The target was the glycine cleavage system H protein: MKFTEEHEWLRAEDDVIVVGITEHATTQLGDIVFVELPEVGTTVVKDEEIVVIESVKAASDIMAPIDGEIVEVNTALTDNPGLANDDAIGDGWFFKIKPSDPSQMDGLMDEAAYNKLIS

The starting binder was a nanobody, numbered sequentially along its chain: QVQLQESGGGLVQAGGSLRLSCAVSGSTSDIKITDWYRQAPGKQRELVASLTILGRTNYADSVKGRFTITRDNAKNTVYLQMNSLKPEDTAVYYCHAVENRGLLPTSRNDYWGQGTQVTVSS

Here is the predicted structure of the unmutated complex.
Amino acid sequence: MKFTEEHEWLRAEDDVIVVGITEHATTQLGDIVFVELPEVGTTVVKDEEIVVIESVKAASDIMAPIDGEIVEVNTALTDNPGLANDDAIGDGWFFKIKPSDPSQMDGLMDEAAYNKLIS
Amino acid sequence: QVQLQESGGGLVQAGGSLRLSCAVSGSTSDIKITDWYRQAPGKQRELVASLTILGRTNYADSVKGRFTITRDNAKNTVYLQMNSLKPEDTAVYYCHAVENRGLLPTSRNDYWGQGTQVTVSS
């Protein structure tokens, strides 16, 4: 599992990458009340704002962690945004990317590096 | 940079209505929240109405049902419609915007207008 400085986690699943936000991020955000997911088929560039999250504390973005195409989104979050809080690293995933350059994964943090970032 | 310019303040009799405007200019793509605050003489500035980028609104209890915040995206302008005005609504009204990029607010910026006076006579 890989991580970003923007508190995303990334898990490889065949030729796609599953993306969500960390438990640290959900603790800091508080209860998530609205999520606007990208359209499937959208081409994204790393650091592009692609998801809008509204919590009780703030309005925020999830950034594209890598370049690629959005191939799936978690529509359960539209109906139950709190799933992102309740199961952040499991069923609370946000979207799946097919990478245009899979080697971008090599530049991301492992869990130890991420735990050091948030300490 | 983001710049905020309020207009529409003035003197109005109790029970009247007034619409404030906040023109938002500059680099606006990361504005996530636009609010109205007010400050009466000798009091702290208080939140009146809030509008998020997704259209969610929040109001102070003292103005619920009387005030409405809206946005015209084509004009980059946020409005505060104030109905059934009371003398206690007399204050300087400030437009406020929150700029944030990314998931957590480590790069949050706050922008304020210079304010517009609203005076409600009885």

All structures and changes in binding described here were computed, not measured.

## Mutant 1: glycine 102 to glutamine

Gly102, in the binder's CDR3 loop, shared a backbone-to-backbone hydrogen bond with the target's Asp61. When it was changed to glutamine, binding was predicted to weaken greatly. The mutant could not be placed reliably on the target. Glycine permits close approaches and backbone angles that other residues resist, and the loop probably needed one or both.

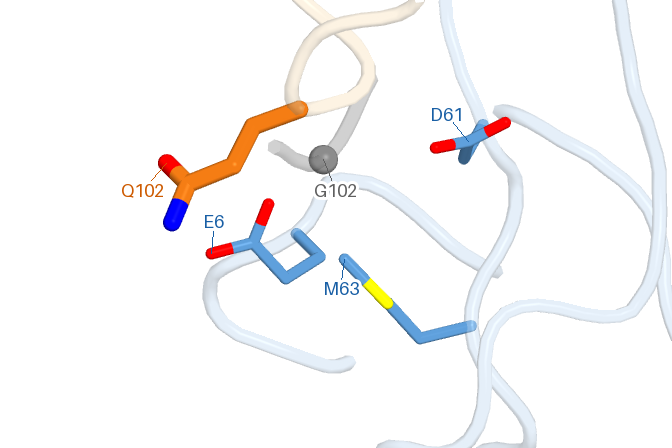
Glycine 102 (gray) to glutamine (orange), with the target's Glu6, Asp61 and Met63 in blue. Only one of the repeated predictions is pictured each time, with dashes for its possible hydrogen bonds; the description keeps to bonds found in a majority of the models.

## Mutant 2: leucine 54 to serine

The binder's Leu54, in CDR2, lay against the target's Glu36, Val52 and Glu54, its backbone hydrogen-bonded to the last. Serine at this position improved predicted binding, and the mutant became the running best.

Ser54 kept the backbone bond, added a side-chain hydrogen bond to the same glutamate and touched the target's Phe34. The binder's Arg56 shifted from the target's Phe34 to Val33, and its Leu103 reached the target's Ile53. A small hydroxyl group probably suited the neighboring carboxylate better than a hydrocarbon did.

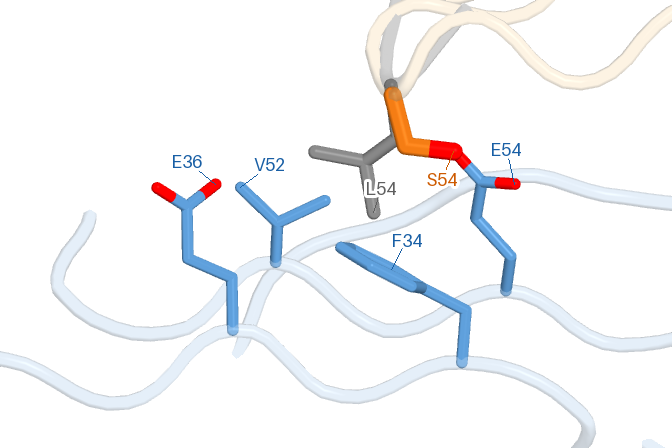
Leucine 54 to serine, with the target's Phe34, Glu36, Val52 and Glu54.

## Mutant 3: leucine 103 to phenylalanine

Leu103 of CDR3 nestled among the target's Ile21, Leu29 and Ile53, while its backbone hydrogen-bonded to Glu6, Ser60 and Asp61. Against the running best, the phenylalanine mutant was predicted to bind far more weakly. No dependable bound structure emerged. The rigid ring may have been too large to fit this hydrophobic patch without displacing the backbone.

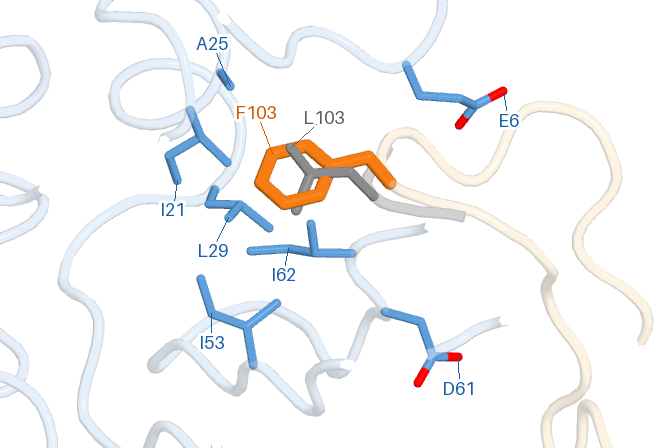
Leucine 103 to phenylalanine, with the target's Glu6, Ile21, Leu29, Ile53 and Asp61.

## Mutant 4: glycine 102 to methionine

Here methionine replaced the binder's Gly102, the backbone partner of the target's Asp61. Computed binding was greatly diminished, and the nanobody's position became uncertain. A flexible, nonpolar side chain thus fared like a polar one, suggesting a problem of space or backbone shape.

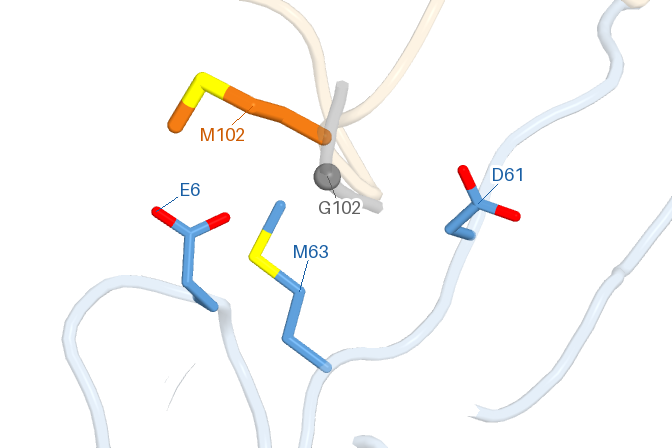
Glycine 102 to methionine, with the target's Glu6, Asp61 and Met63.

## Mutant 5: isoleucine 53 to leucine

The binder's Ile53, in CDR2, only grazed the target's Val52 and Glu54. Once leucine was introduced, the nanobody was predicted to be a weaker binder. Leu53 rested more fully against the target's Val52, so the contacts did not explain the loss.

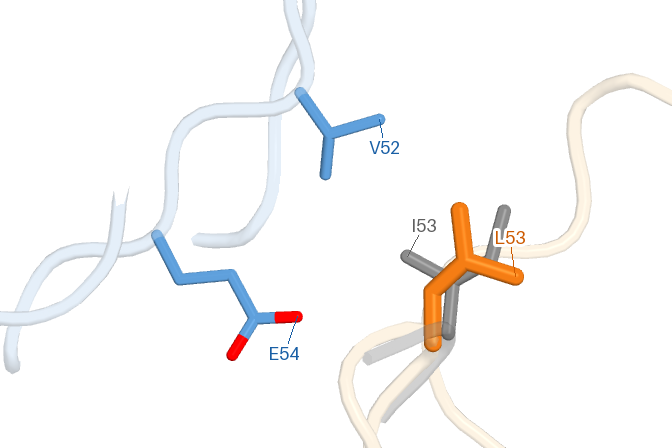
Isoleucine 53 to leucine, with the target's Val52 and Glu54.

## Mutant 6: glycine 102 to arginine

The binder's Gly102 met the backbone of the target's Asp61, with the target's Glu6 nearby. When arginine took its place, the hold on the target was expected to weaken sharply. No credible binding arrangement was found. Any attraction to these acidic neighbors apparently could not make up for the loss of glycine.

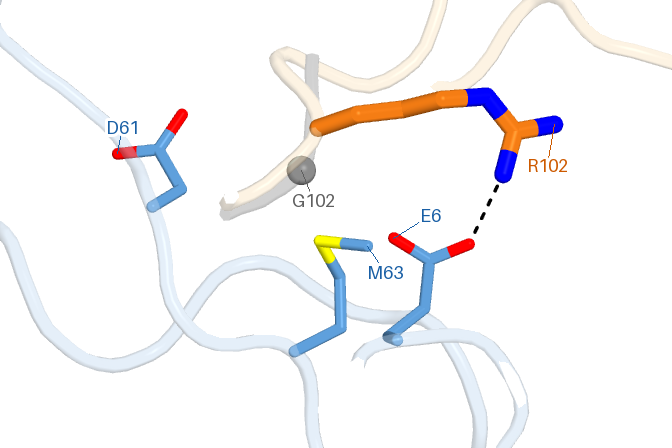
Glycine 102 to arginine, with the target's Glu6, Asp61 and Met63.

## Mutant 7: serine 54 to arginine

The binder's Ser54 touched the target's Phe34 and hydrogen-bonded to Glu54 through both side chain and backbone. Introduced here, arginine impaired predicted binding.

Arg54 formed a salt bridge with the target's Glu36 and lay against Val52, but lost the bonds to Glu54. The binder's Arg56 returned from the target's Val33 to Phe34, and CDR3 lost contact with the target's Met63 and Ile53. The salt bridge seemed to be worth less than what it displaced.

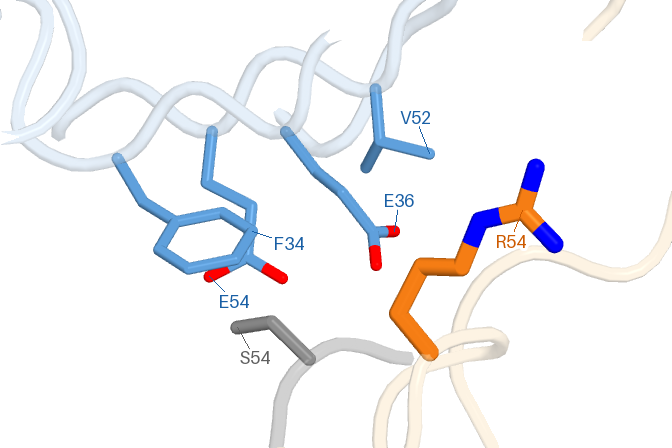
Serine 54 to arginine, with the target's Phe34, Glu36, Val52 and Glu54.

## Mutant 8: isoleucine 31 to valine

Ile31 of CDR1 made no lasting contact with the target. The valine mutant was about equivalent to the running best in predicted binding and was not kept. Val31 likewise stayed clear of the target, which probably explained why the shorter side chain mattered little.

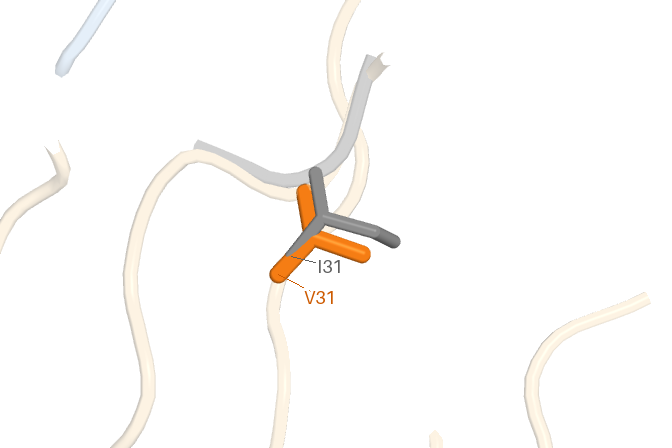
Isoleucine 31 to valine, with no target residue near enough to be drawn.

## Mutant 9: serine 54 to tyrosine

Tyrosine was examined in place of the binder's Ser54, which met the target's Phe34 and hydrogen-bonded to Glu54. Modelled binding fell steeply.

Tyr54 leaned on the target's Val52 and Glu54 and hydrogen-bonded to Asp61, but the bonds to Glu54 vanished. The binder's Lys32 and Arg56 also parted from the target's Ala59 and Val33, respectively. A hydroxyl at the far end of a ring apparently could not stand in for one beside the backbone.

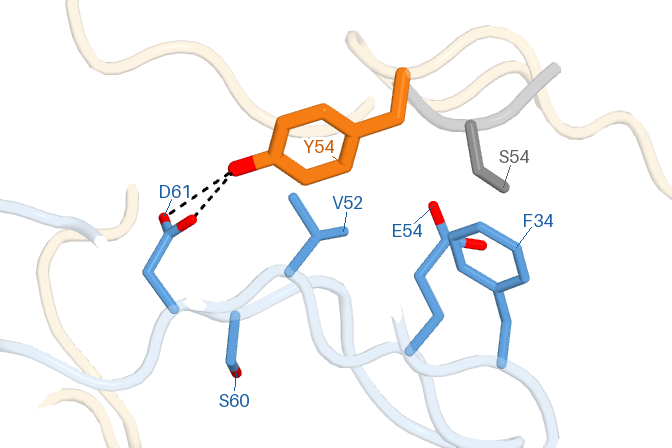
Serine 54 to tyrosine, with the target's Phe34, Val52, Glu54 and Asp61.

## Mutant 10: leucine 104 to glutamate

Leu104 of CDR3 rested on the target's His7, Gln28 and Leu29. Once glutamate was introduced, the nanobody was predicted to bind more tightly, and it became the running best.

Glu104 stayed against the target's His7 and now hydrogen-bonded to it, while its backbone bonded to Glu6. The binder's Lys32 gained contact with the target's Ser60 and Asp61, and its Asn100 with Ser60. In exchange, Gly102 lost its backbone bond to the target's Asp61, and Leu103 gave up the target's Ile53 and its bond to Ser60. Giving the histidine a polar partner probably outweighed these losses in CDR3.

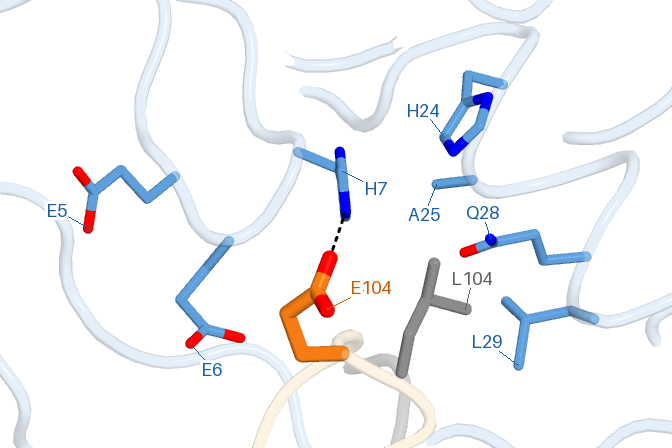
Leucine 104 to glutamate, with the target's Glu6, His7, Gln28 and Leu29.

## Mutant 11: aspartate 30 to serine

Asp30 of CDR1 sat near the like charges of the target's Glu49 and Asp61. When it was changed to serine, binding was expected to persist essentially unchanged, and the edit was not carried forward.

Ser30 hydrogen-bonded to the target's Glu49. In CDR3, Gly102 regained its backbone bond to the target's Asp61, while Pro105 left the target's Gln28. The repulsion may have been mild, or its relief offset elsewhere.

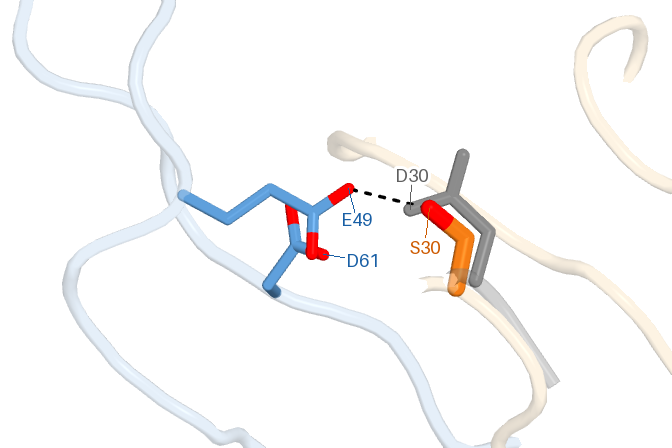
Aspartate 30 to serine, with the target's Glu49 and Asp61.

## Mutant 12: glycine 102 to leucine

In the running best, the backbone of Gly102 now hydrogen-bonded to the target's Ser60. Leucine at this position severely impaired predicted binding, leaving no trustworthy model of the complex. Even with altered contacts, the loop seemed to need glycine.

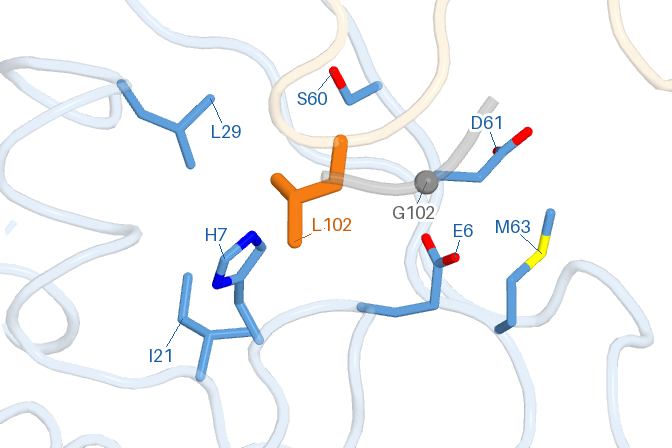
Glycine 102 to leucine, with the target's Glu6, His7, Ser60 and Asp61.

## Mutant 13: arginine 56 to isoleucine

Arg56 of CDR2 lay against the target's Val33 and formed a salt bridge with Glu54. Compared with the running best, the isoleucine mutant was weaker in computed binding.

Ile56 merely brushed those residues. In CDR3, Arg101 and Gly102 gained backbone bonds to the target's Ser60 and Asp61, respectively, and Pro105 lost the target's Gln28. The missing salt bridge was the likeliest cause, since isoleucine lacks both the reach and the charge.

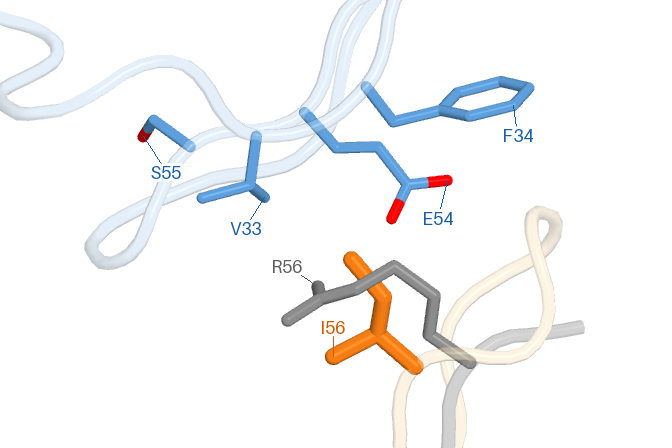
Arginine 56 to isoleucine, with the target's Val33, Phe34, Glu54 and Ser55.

## Mutant 14: serine 54 to leucine

Here the binder's Ser54, still touching the target's Phe34 and bonded to Glu54, reverted to leucine. Predicted binding was greatly diminished.

Leu54 contacted the target's Phe34, Glu36 and Val52 but made no hydrogen bond to Glu54. Among other shifts, the binder's Lys32 and Arg56 drew away from the target's Ser60 and Val33, respectively. Broader nonpolar contact seemed a poor substitute for bonding to the glutamate.

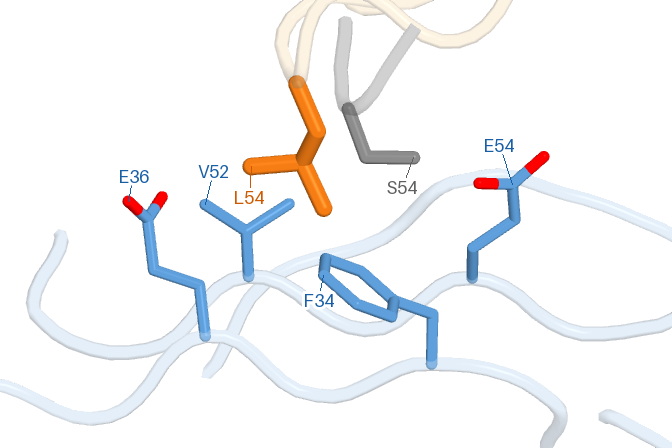
Serine 54 to leucine, with the target's Phe34, Glu36, Val52 and Glu54.

## Mutant 15: asparagine 100 to glutamine

Asn100 of CDR3 hydrogen-bonded to the backbone of the target's Ala59 and touched Ser60. With glutamine in place, the nanobody became a tighter binder in the predictions and took over as the running best. Gln100 kept the contact with Ser60 but lost the hydrogen bond, so the contacts left the gain unexplained.

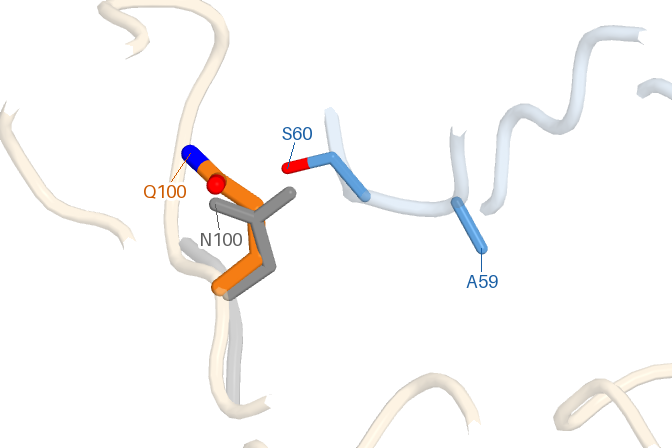
Asparagine 100 to glutamine, with the target's Ala59 and Ser60.

## Mutant 16: isoleucine 53 to valine, proline 105 to leucine

The binder's Ile53 skimmed the target's Val52 and Glu54, and Pro105 of CDR3 rested on the target's Gln28. When they became valine and leucine, respectively, binding was predicted to strengthen, and both edits entered the running best.

Val53 remained marginal, whereas Leu105 reached the target's Leu29 as well as Gln28. Added hydrophobic contact with this helix was a plausible reason, but neither edit was tested alone, so neither could be credited.

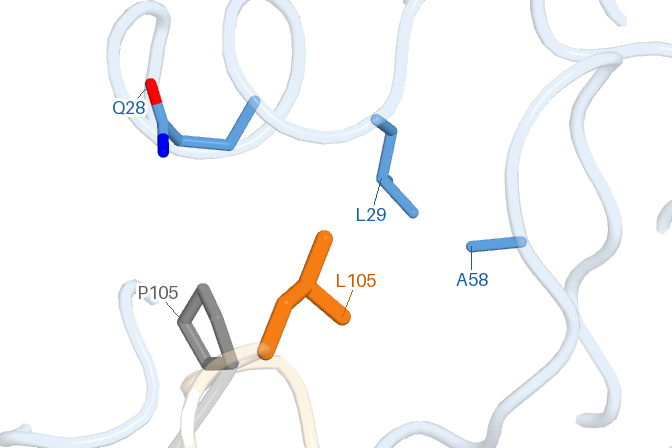
Proline 105 to leucine, with the target's Gln28, Leu29 and Ala58.

## Mutant 17: serine 54 to tyrosine

In the new running best, Ser54 retained its contact with the target's Phe34 and its hydrogen bonds to Glu54. Introduced into this binder, tyrosine greatly impaired modelled binding.

Tyr54 touched both residues and kept the backbone bond, but lacked the side-chain bond. The binder's Arg56 gained a bond to the backbone of the target's Ser55, and its Leu105 reached the target's Ala58. These additions apparently could not offset the extra bulk or the loss of serine's hydroxyl.

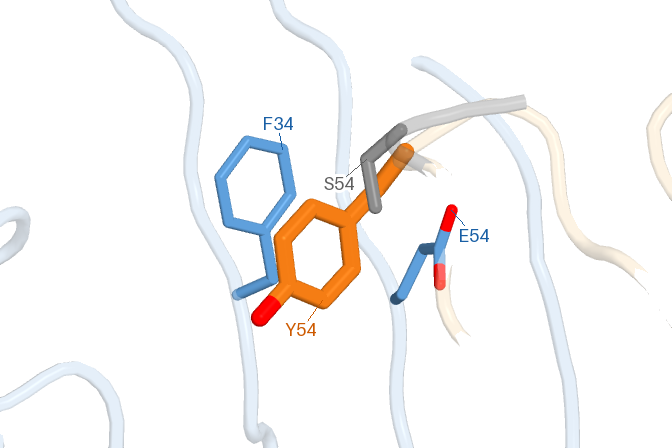
Serine 54 to tyrosine, with the target's Phe34 and Glu54.

## Mutant 18: valine 53 to isoleucine, serine 54 to leucine

These edits restored the original CDR2, replacing Val53, in faint contact with the target's Val52 and Glu54, and Ser54, the partner of the target's Phe34 and Glu54. Against the running best, predicted binding was weaker.

The binder's Ile53 stayed peripheral. Its Leu54 spread over the target's Phe34, Glu36, Val52 and Glu54, keeping the backbone bond but not the side-chain bond. That loss fitted earlier results with leucine, although the paired edits could not be separated.

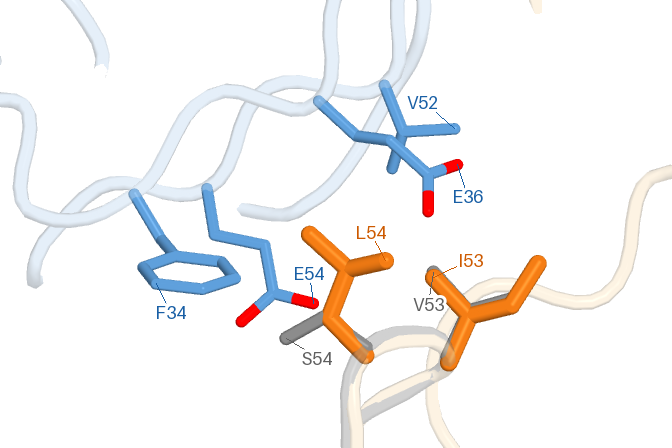
Valine 53 to isoleucine and serine 54 to leucine, with the target's Phe34, Glu36, Val52 and Glu54.

## What the target wanted

The best design overall was mutant 16, predicted to bind far better than the starting nanobody. It carried isoleucine 53 to valine, leucine 54 to serine, asparagine 100 to glutamine, leucine 104 to glutamate and proline 105 to leucine.

Its sequence was: QVQLQESGGGLVQAGGSLRLSCAVSGSTSDIKITDWYRQAPGKQRELVASLTVSGRTNYADSVKGRFTITRDNAKNTVYLQMNSLKPEDTAVYYCHAVEQRGLELTSRNDYWGQGTQVTVSS

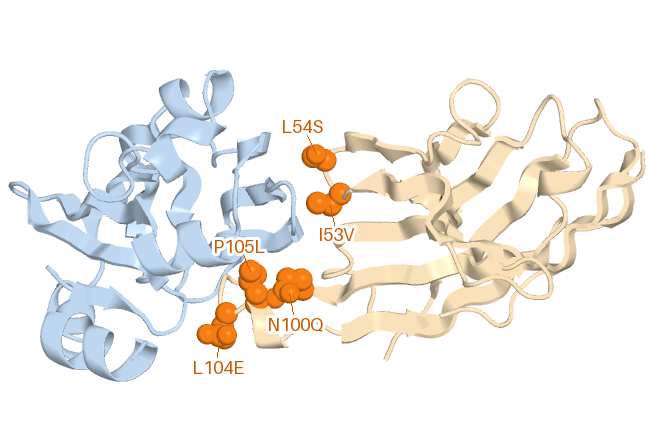
The final complex, with the target in pale blue, the binder in pale orange and the side chains that differ from the start as orange spheres.

The predictions favored a CDR3 held close by backbone hydrogen bonds, with glycine at 102 and leucine at 103, the latter set among the target's Ile21, Leu29 and Ile62. They preferred glutamate at 104, bonded to the target's His7, and glutamine at 100. Leucine at 105, against the target's Gln28 and Leu29, was favored in combination with valine at 53.

In CDR2, the predictions favored surrounding the target's Glu54 with polar partners: a small hydroxyl side chain at 54 and a long, positive one at 56, alongside the binder's unedited Thr52. The binder's Lys32 and Arg101 supplied salt bridges to the target's Asp61 and Glu49, respectively, though neither was varied.

The changes to avoid, by these predictions, were replacing glycine at 102, phenylalanine at 103, bulky residues at 54, leucine at 53 and removing the salt bridge at 56. The edits at 30 and 31 made little difference. Extra contact alone was a poor guide to predicted binding, particularly where it cost a well-placed hydrogen bond to the target's Glu54.